The target is an HTH bat-type domain-containing protein from Sulfolobaceae: MKKLYKINFSILHEGCWTSNVKDKVVTLNISKYNNNKIKVSIISPRLLIKDLEKSENVYDILKYRKIKGGYVIDFLEETNSTISGYLLSDDNILYHKNIVRQKLEKWEIISLSKSVTNKLTEKFNINTISINEIKPSDILYYGLTEKELLVLKNAISMGYFNYPRAVKANDIAKKLGISKQDFLYHLRNSINKLVSSIDFD

The starting design is a 75-residue minibinder: MDDDDDDDDDDEEIAELIEKLKEAEQALKAQIKAYESSSKDDSKDDDKDDKKMLKLLREYFKALNELVEAAIRQI

Computed backbone of the complex, before any changes:
Amino acid sequence: MKKLYKINFSILHEGCWTSNVKDKVVTLNISKYNNNKIKVSIISPRLLIKDLEKSENVYDILKYRKIKGGYVIDFLEETNSTISGYLLSDDNILYHKNIVRQKLEKWEIISLSKSVTNKLTEKFNINTISINEIKPSDILYYGLTEKELLVLKNAISMGYFNYPRAVKANDIAKKLGISKQDFLYHLRNSINKLVSSIDFD
Amino acid sequence: MDDDDDDDDDDEEIAELIEKLKEAEQALKAQIKAYESSSKDDSKDDDKDDKKMLKLLREYFKALNELVEAAIRQI
């Protein structure tokens, strides 16, 4: 099998919408919209409409919705002005994600090739890139344990994350036959793993 | 205690996405085991296994991202 690489870097991307934002913003999804545009979905603690509109590379705000703790915002951005648009055009890239905090973009990429690092360095002037060879089995450890999946599934389906909250932790723990402390432990670990796969380096 | 019965559609979506992720994980685990057995033989037919491995990796990441996005949108 071809080798797999986990590639991490951080960048202050001048001219991108991220340079206009000081808040912690999590990118939920980035997908191709058409040949020239990508669709970006973010979570932000503030409604960032005017901040996004300041960027010449942002075309449209498609929709937004208030959630607990902030907003989900969907918008269109020019493909060629973003690292994500570049990465979506490369068949060697299996996965990429970023988080923005205080204008700093933190990236993680899973790739079949190290050659993408040369292109990233040249096109986006990134001088420091961490590269780690990984195996397909390492991708599974991104995921949750069976107990973490069980706990997360029941927390979501029973409305633990709803506003207002539809169920107490103790009620879910009783259904699952575990202690409240075990429920909260596994739930916290499941959330941390999902967020950490985006947020840590 | 306030019970709210408006969340049926969201609950079904999340439950389906969790099952989708489990299925993708199981398929990927099976392919990893099969790949490890095949690579011992140093087979020239590894291209089929490599294509299947890549497809399953892409499906796993897609299922993971869909679950994360849906879960966060419900918060």
């Amino acid at each position: 099998m071809k080798k797999l690489y986990k590639i991490n870097f951080s960048i202050l991307h001048e001219g991108c919408w991220t340079s206009n934002v000081k808040d912690k913003v999590v990118t939920l999804n980035i997908s191709k919209y058409n040949n020239n545009k990508i669709k970006v979905s973010i979570i932000s603690p503030r409604l960032l409409i005017k901040d996004l509109e300041k960027s010449e590379n942002v075309y449209d705000i498609l929709k937004y919705r208030k959630i607990k703790g902030g907003y989900v915002i969907d918008f269109l951005e020019e493909t060629n002005s973003t690292i994500s648009g570049y990465l979506l055009s490369d068949d060697n890239i299996l996965y990429h994600k970023n988080i923005v905090r205080q204008k700093l973009e933190k990236w993680e990429i899973i790739s079949l090739s190290k050659s993408v690092t040369n292109k990233l360095t040249e096109k986006f002037n990134i001088n420091t890139i961490s590269i780690n060879e990984i195996k397909p089995s390492d991708i599974l450890y991104y995921g949750l344990t069976e107990k973490e999946l069980l706990v997360l599934k029941n927390a979501i389906s029973m409305g633990y994350f709803n506003y207002p909250r539809a169920v107490k932790a103790n009620d879910i723990a009783k259904k699952l036959g575990i202690s409240k402390q075990d429920f909260l432990y596994h739930l916290r670990n499941s959330i941390n793993k999902l967020v950490s796969s985006i947020d840590f380096d | 205690m306030d019970d709210d019965d408006d969340d049926d559609d969201d609950d079904e979506e999340i439950a389906e996405l969790i099952e989708k992720l489990k299925e993708a994980e199981q398929a990927l685990k099976a392919q990893i085991k099969a790949y490890e057995s095949s690579s011992k033989d140093d087979s020239k037919d590894d291209d089929k296994d490599d294509k299947k491995m890549l497809k399953l990796l892409r499906e796993y990441f897609k299922a993971l991202n869909e679950l994360v996005e849906a879960a966060i949108r419900q918060i």

The binder lays two helices across a largely hydrophobic site. Helix 1 runs over the target's P136, L140, K153 and I156. Helix 2 covers the target's L4, L94, Y95, I139 and L194, then reaches a polar patch around its S41, R65 and D74. All structures here are computed, and each effect on binding is a judgment drawn from a model's assessment of the interface, not a measurement.

Edits always name binder residues, and each variant is built on the baseline, the best design so far.

## Variant 1: Y60E

Y60, on helix 2, rests against the target's I139. From what the model says, Y60E likely diminishes binding sharply. No reliable pose emerges, plausibly because a charged carboxylate is a poor substitute for a ring covering a hydrophobic side chain.

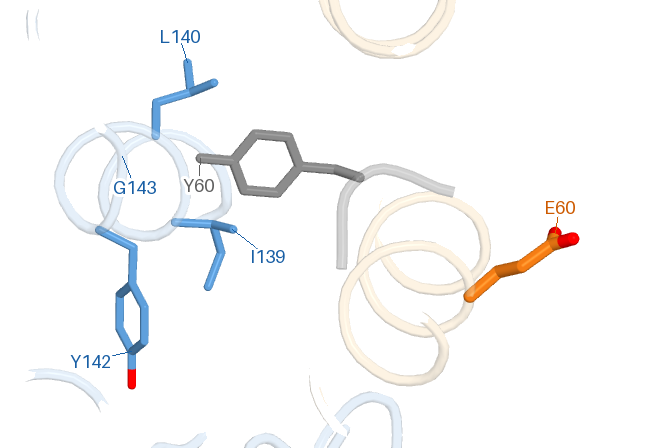
Y60E, laid onto the earlier pose near target I139, L140, Y142 and G143, with the old side chain gray, the new orange and target residues blue. Only one of the repeated predictions is pictured each time, with dashes for its possible hydrogen bonds; the text goes by what most predictions agree on, which may be fewer bonds.

## Variant 2: A71E

A71, on helix 2, just grazes the target's I156. For the A71E variant, we'd expect weaker binding than the baseline's. The model cannot place it with confidence; this spot may have little room for a larger, charged residue.

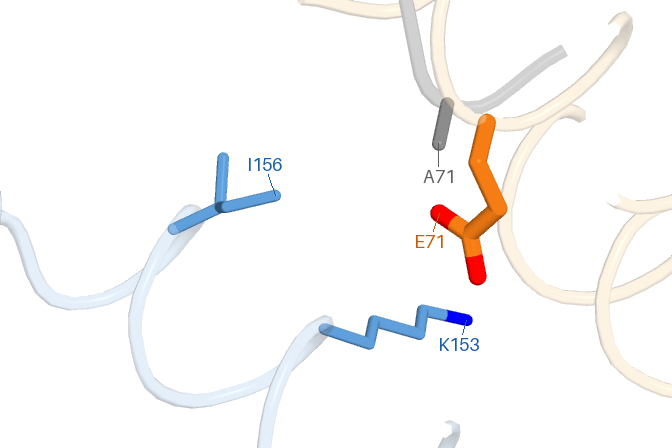
A71E beside target K153 and I156.

## Variant 3: E25M and L28F

On helix 1, E25 brushes the target's L140, L144 and L149, while the binder's L28 leans on that same L140. Carrying E25M and L28F, the design is predicted to be a weaker binder than the baseline. Its pose is uncertain. Extra hydrophobic bulk may not fit here, though either edit could be responsible.

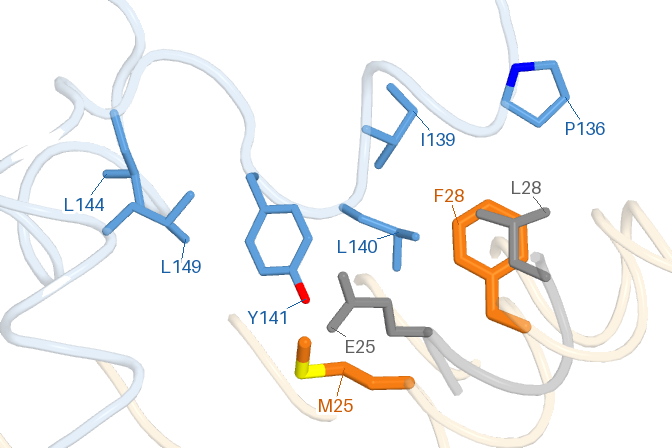
E25M and L28F near target P136, I139, L140, Y141, L144 and L149.

## Variant 4: I75E

The terminal I75 lies against the target's K68 and F161 and makes a backbone hydrogen bond with that lysine. The model suggests that I75E weakens binding, and it settles on no pose. Glutamate keeps the same backbone, so the likelier cost is losing a nonpolar side chain beside the aromatic ring.

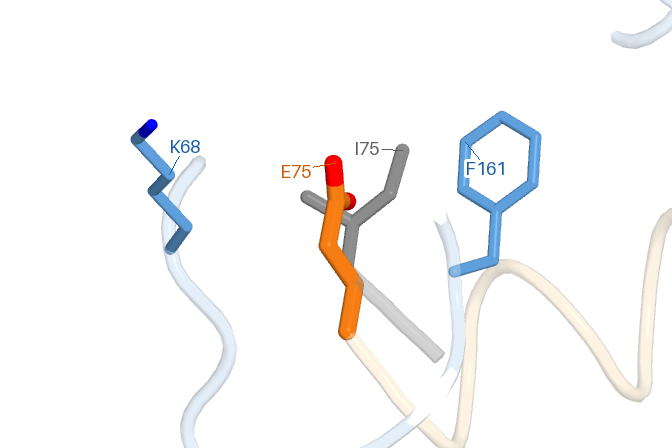
I75E with target K68 and F161.

## Variant 5: E25D and N65S

E25 lightly meets the target's L140, L144 and L149, and the binder's N65 sits against target Y95. With E25D and N65S, we'd expect binding to fall below the baseline's. There is no dependable pose to inspect. Both replacements are shorter and less favorable in a helix, which may matter.

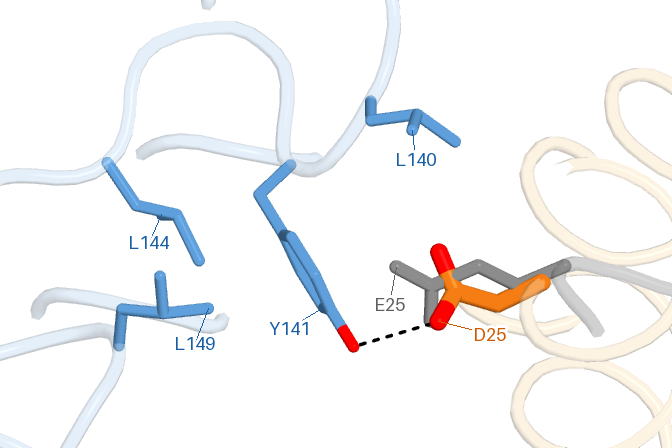
E25D near target L140, Y141, L144 and L149.

## Variant 6: A15E and L54I

A15 has no consistent partner, while L54 contacts the target's L94 and L112. Carrying A15E and L54I, the design is predicted to be a stronger binder, and it becomes the baseline. E15 forms a salt bridge with target K153, and I54 keeps target L112 while trading L94 for K2. The binder's tail also gains backbone hydrogen bonds to target R65. The charge pair is an attractive explanation, but the edits are not tested apart.

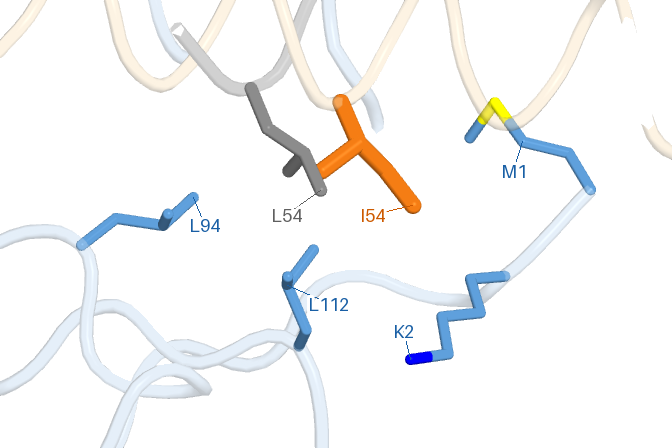
L54I among target M1, K2, L94 and L112.

## Variant 7: E25R, L57F and L67Y

E25 skims the target's L140 and L144, L57 nestles among its L4, L94 and I139, and L67 hardly reaches its L149. By the model's account, E25R, L57F and L67Y together greatly diminish binding. Each adds contact: R25 hydrogen-bonds to the backbone of target L140, F57 also reaches target P136, and Y67 rests on target L149. Yet the pose shifts, and the binder's K22 loses its salt bridge to target E146. The larger side chains may be pushing the helices out of place.

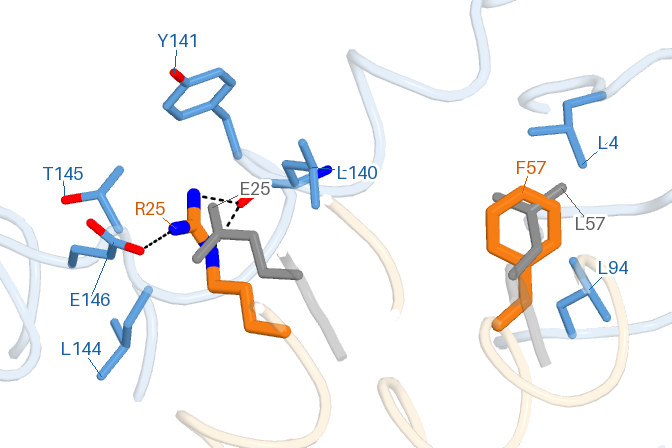
L57F and E25R with target L4, L94, L140, Y141, L144, T145 and E146.

## Variant 8: K29T and F61H

The binder's K29 lies across target L140, and F61 sits among the target's L94, Y95, I139 and Y142. For K29T with F61H, we'd expect far weaker binding than the baseline's. The model finds no convincing pose. A smaller, more polar ring seems ill suited to that hydrophobic cluster, though threonine may contribute too.

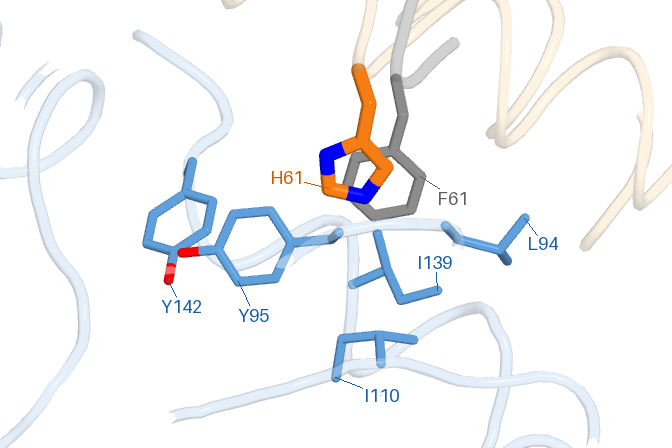
F61H among target L94, Y95, I110, I139 and Y142.

## Variant 9: I18H and I75K

I18 touches the target's L149; I75 touches its I67 and F161 and hydrogen-bonds through the backbone to its R65. Carrying I18H and I75K, the design is predicted to bind less well than the baseline. In a shifted pose, H18 meets target E146 and bonds to the backbone of target L144, while K75 only skirts the target's R65, K66, K153 and S157. As with I75E, a charge may be unwelcome where isoleucine covered F161.

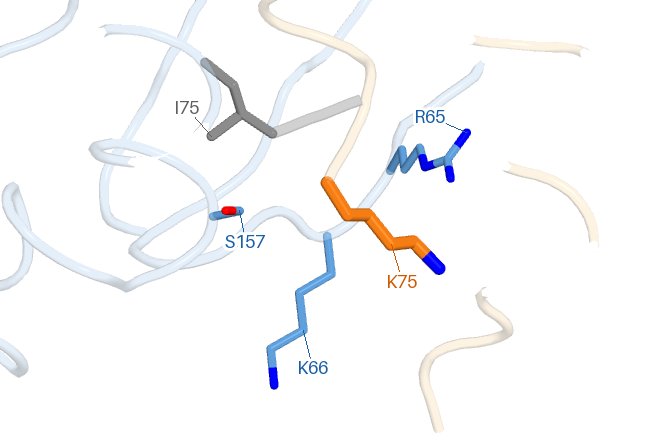
I75K near target R65, K66 and S157, with the old binder laid onto the new pose.

## Variant 10: I32L and F61M

I32 covers the target's P136, S137 and L140, and F61 engages its L94, Y95, I139 and Y142. The model indicates that I32L with F61M likely weakens binding severely. The pose moves, leaving L32 with only target P136 and M61 with target Y95 and I139. Both replacements are hydrophobic, so shape appears to matter as well.

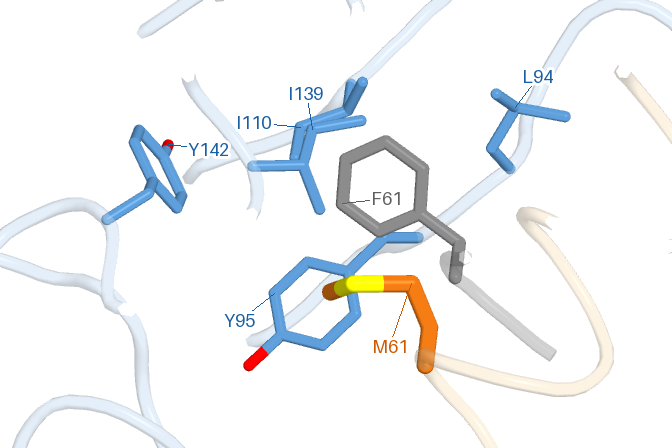
F61M among target L94, Y95, I110, I139 and Y142.

## Variant 11: Y60Q and V68I

Y60 rests on target I139 and hydrogen-bonds to the backbone of target G143; V68 contacts the target's N29 and L194. With Y60Q and V68I, we'd expect binding far below the baseline's. No trustworthy pose results. Losing the ring could suffice, as Y60E suggests, but isoleucine may also crowd its site.

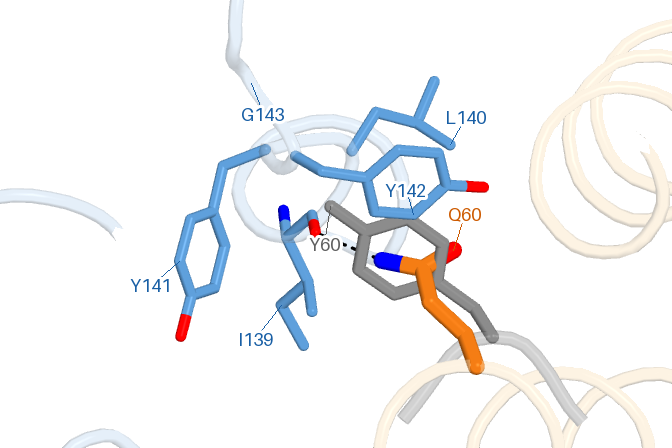
Y60Q near target I139, L140, Y141, Y142 and G143.

## Variant 12: V68A

V68 sits against the target's N29 and L194. Carrying V68A alone, the design is modelled as a stronger binder, and it takes over as the baseline. A68 keeps only target L194, but the binder's L64 now reaches target Y142 and its I72 reaches target I43. The smaller, helix-friendly alanine may let helix 2 seat better. The predicted gain comes even though E15 loses its salt bridge.

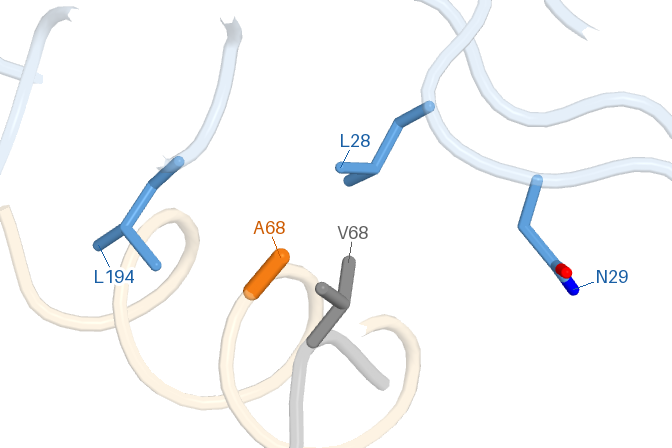
V68A beside target L28, N29 and L194.

## Variant 13: R73A

R73 forms a salt bridge with target D74 and hydrogen bonds with target S41 and, through the backbone, R65; it also lies near the like-charged target K63. From what the model says, R73A likely has little effect on binding, so the baseline stays. A73 keeps only the backbone bond. Relief from repulsion, or the return of E15's salt bridge, may offset the losses.

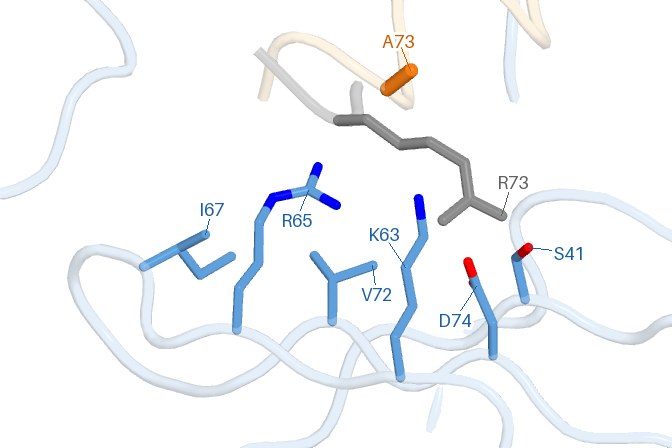
R73A with target S41, K63, R65, I67, V72 and D74.

## Variant 14: D46Q and E69A

D46 has no regular partner, and E69 lies against the target's L28 and N29. For D46Q with E69A, we'd expect binding on par with the baseline's, and neither edit is kept. Q46 grazes target M1 and A69 grazes target N29, suggesting that the glutamate's contacts are dispensable.

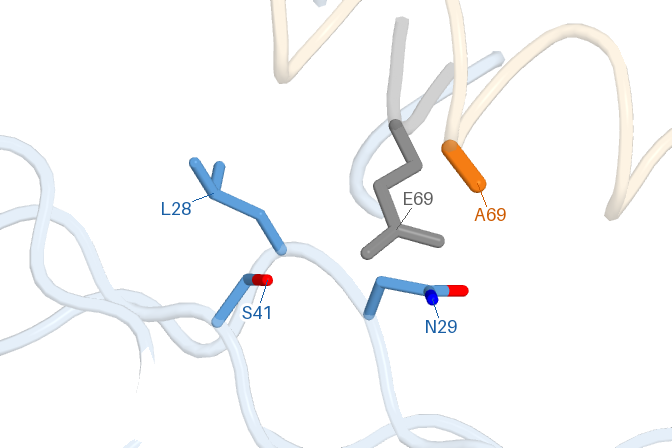
E69A near target L28, N29 and S41.

## Variant 15: Y60R and E69P

Y60 covers the target's I139 and L140 and bonds to its G143 backbone, while E69 meets its L28 and N29. Carrying Y60R and E69P, the design is expected to be a much weaker binder than the baseline. R60 hydrogen-bonds to the backbone of target I139 and Y142, and P69 keeps the glutamate's partners, but the binder's F61 and L64 lose target Y142. New hydrogen bonds may not repay the missing ring, and proline probably strains the helix.

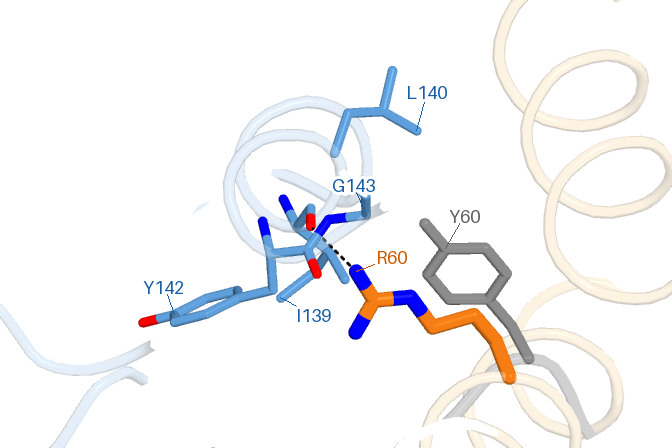
Y60R with target I139, L140, Y142 and G143.

## Variant 16: K22E, D41T and L57I

K22 pairs with target E146 and touches target L149, the loop residue D41 has no lasting contact, and L57 sits among the target's L4, L94 and I139. The model suggests that K22E, D41T and L57I together enhance binding, making this the baseline. E22 keeps target L149 but gives up the salt bridge, T41 stays clear of the target, and I57 keeps the leucine's partners. These contacts do not explain the gain.

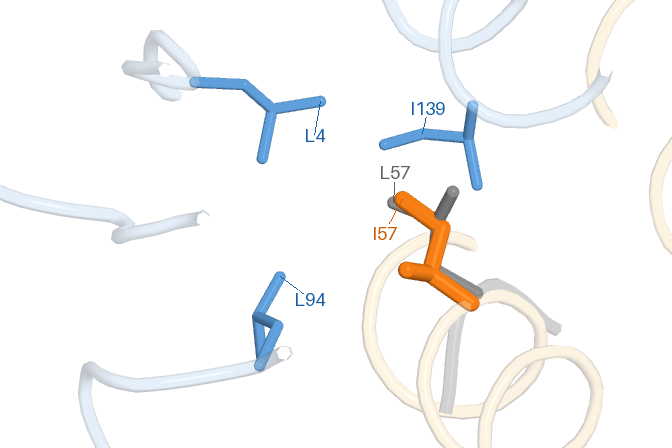
L57I among target L4, L94 and I139.

## Variant 17: E22D, F61V and L67Y

E22 touches the target's L149, F61 its Y95, I110, I139 and Y142, and L67 only fringes its L144, L149 and L194. With E22D, F61V and L67Y, we'd expect far weaker binding than the baseline's. D22 loses contact and V61 keeps only target Y95, although Y67 reaches the target's L149 and L152. Y60 also loses its bond to target G143. The missing phenyl ring is a likely cause, but L67Y appeared in another much weaker prediction too.

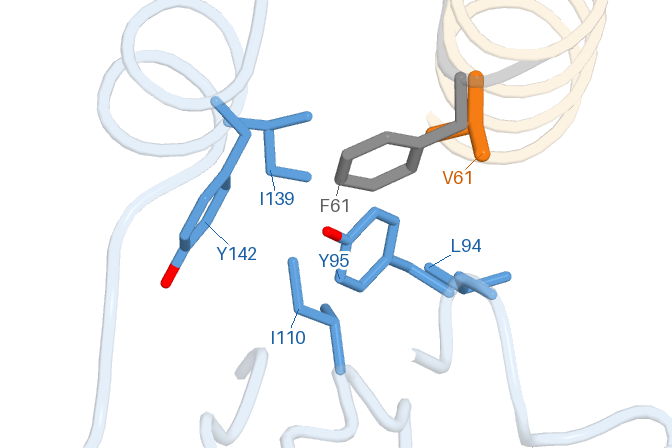
F61V among target L94, Y95, I110, I139 and Y142.

## The resulting design

The best design is variant 16, carrying A15E, K22E, D41T, L54I, L57I and V68A. Its interface is confidently modelled, and it is predicted to bind far better than the start.

Its sequence is: MDDDDDDDDDDEEIEELIEKLEEAEQALKAQIKAYESSSKTDSKDDDKDDKKMIKLIREYFKALNELAEAAIRQI

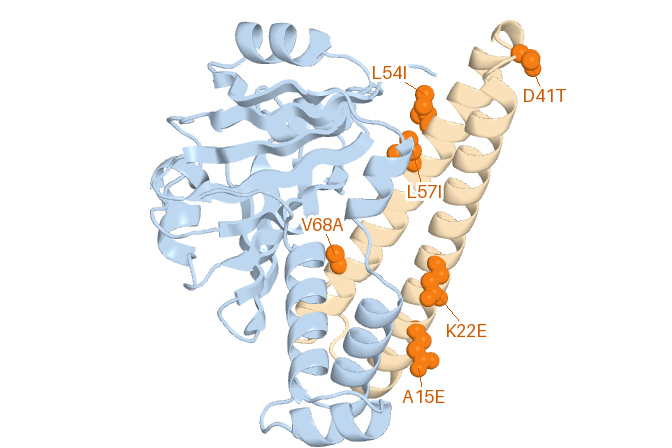
The final complex, with the target pale blue, the binder pale orange and side chains that differ from the start as orange spheres.

## What this target wants

The predictions favor an aromatic center on helix 2: Y60 over the target's I139 and L140, bonded to the nearby backbone, and F61 among its Y95, I110, I139 and Y142. Every variant replacing either is predicted to be far weaker, though only Y60E is tested alone.

Around that center they favor aliphatic side chains: I57 against the target's L4, L94 and I139, I32 against its P136, and I75 against its F161. Position 68, facing target L194, does best small, with V68A the only isolated improvement. Glutamate at 15, near target K153, is plausible but less certain, and the side chains of E69 and R73 appear negotiable.

The predictions argue against charge at 60, 71 or 75 and, more tentatively, against added bulk at 28, 57 or 67 and proline within helix 2. Extra contacts seem to help little when they disturb how the helices sit.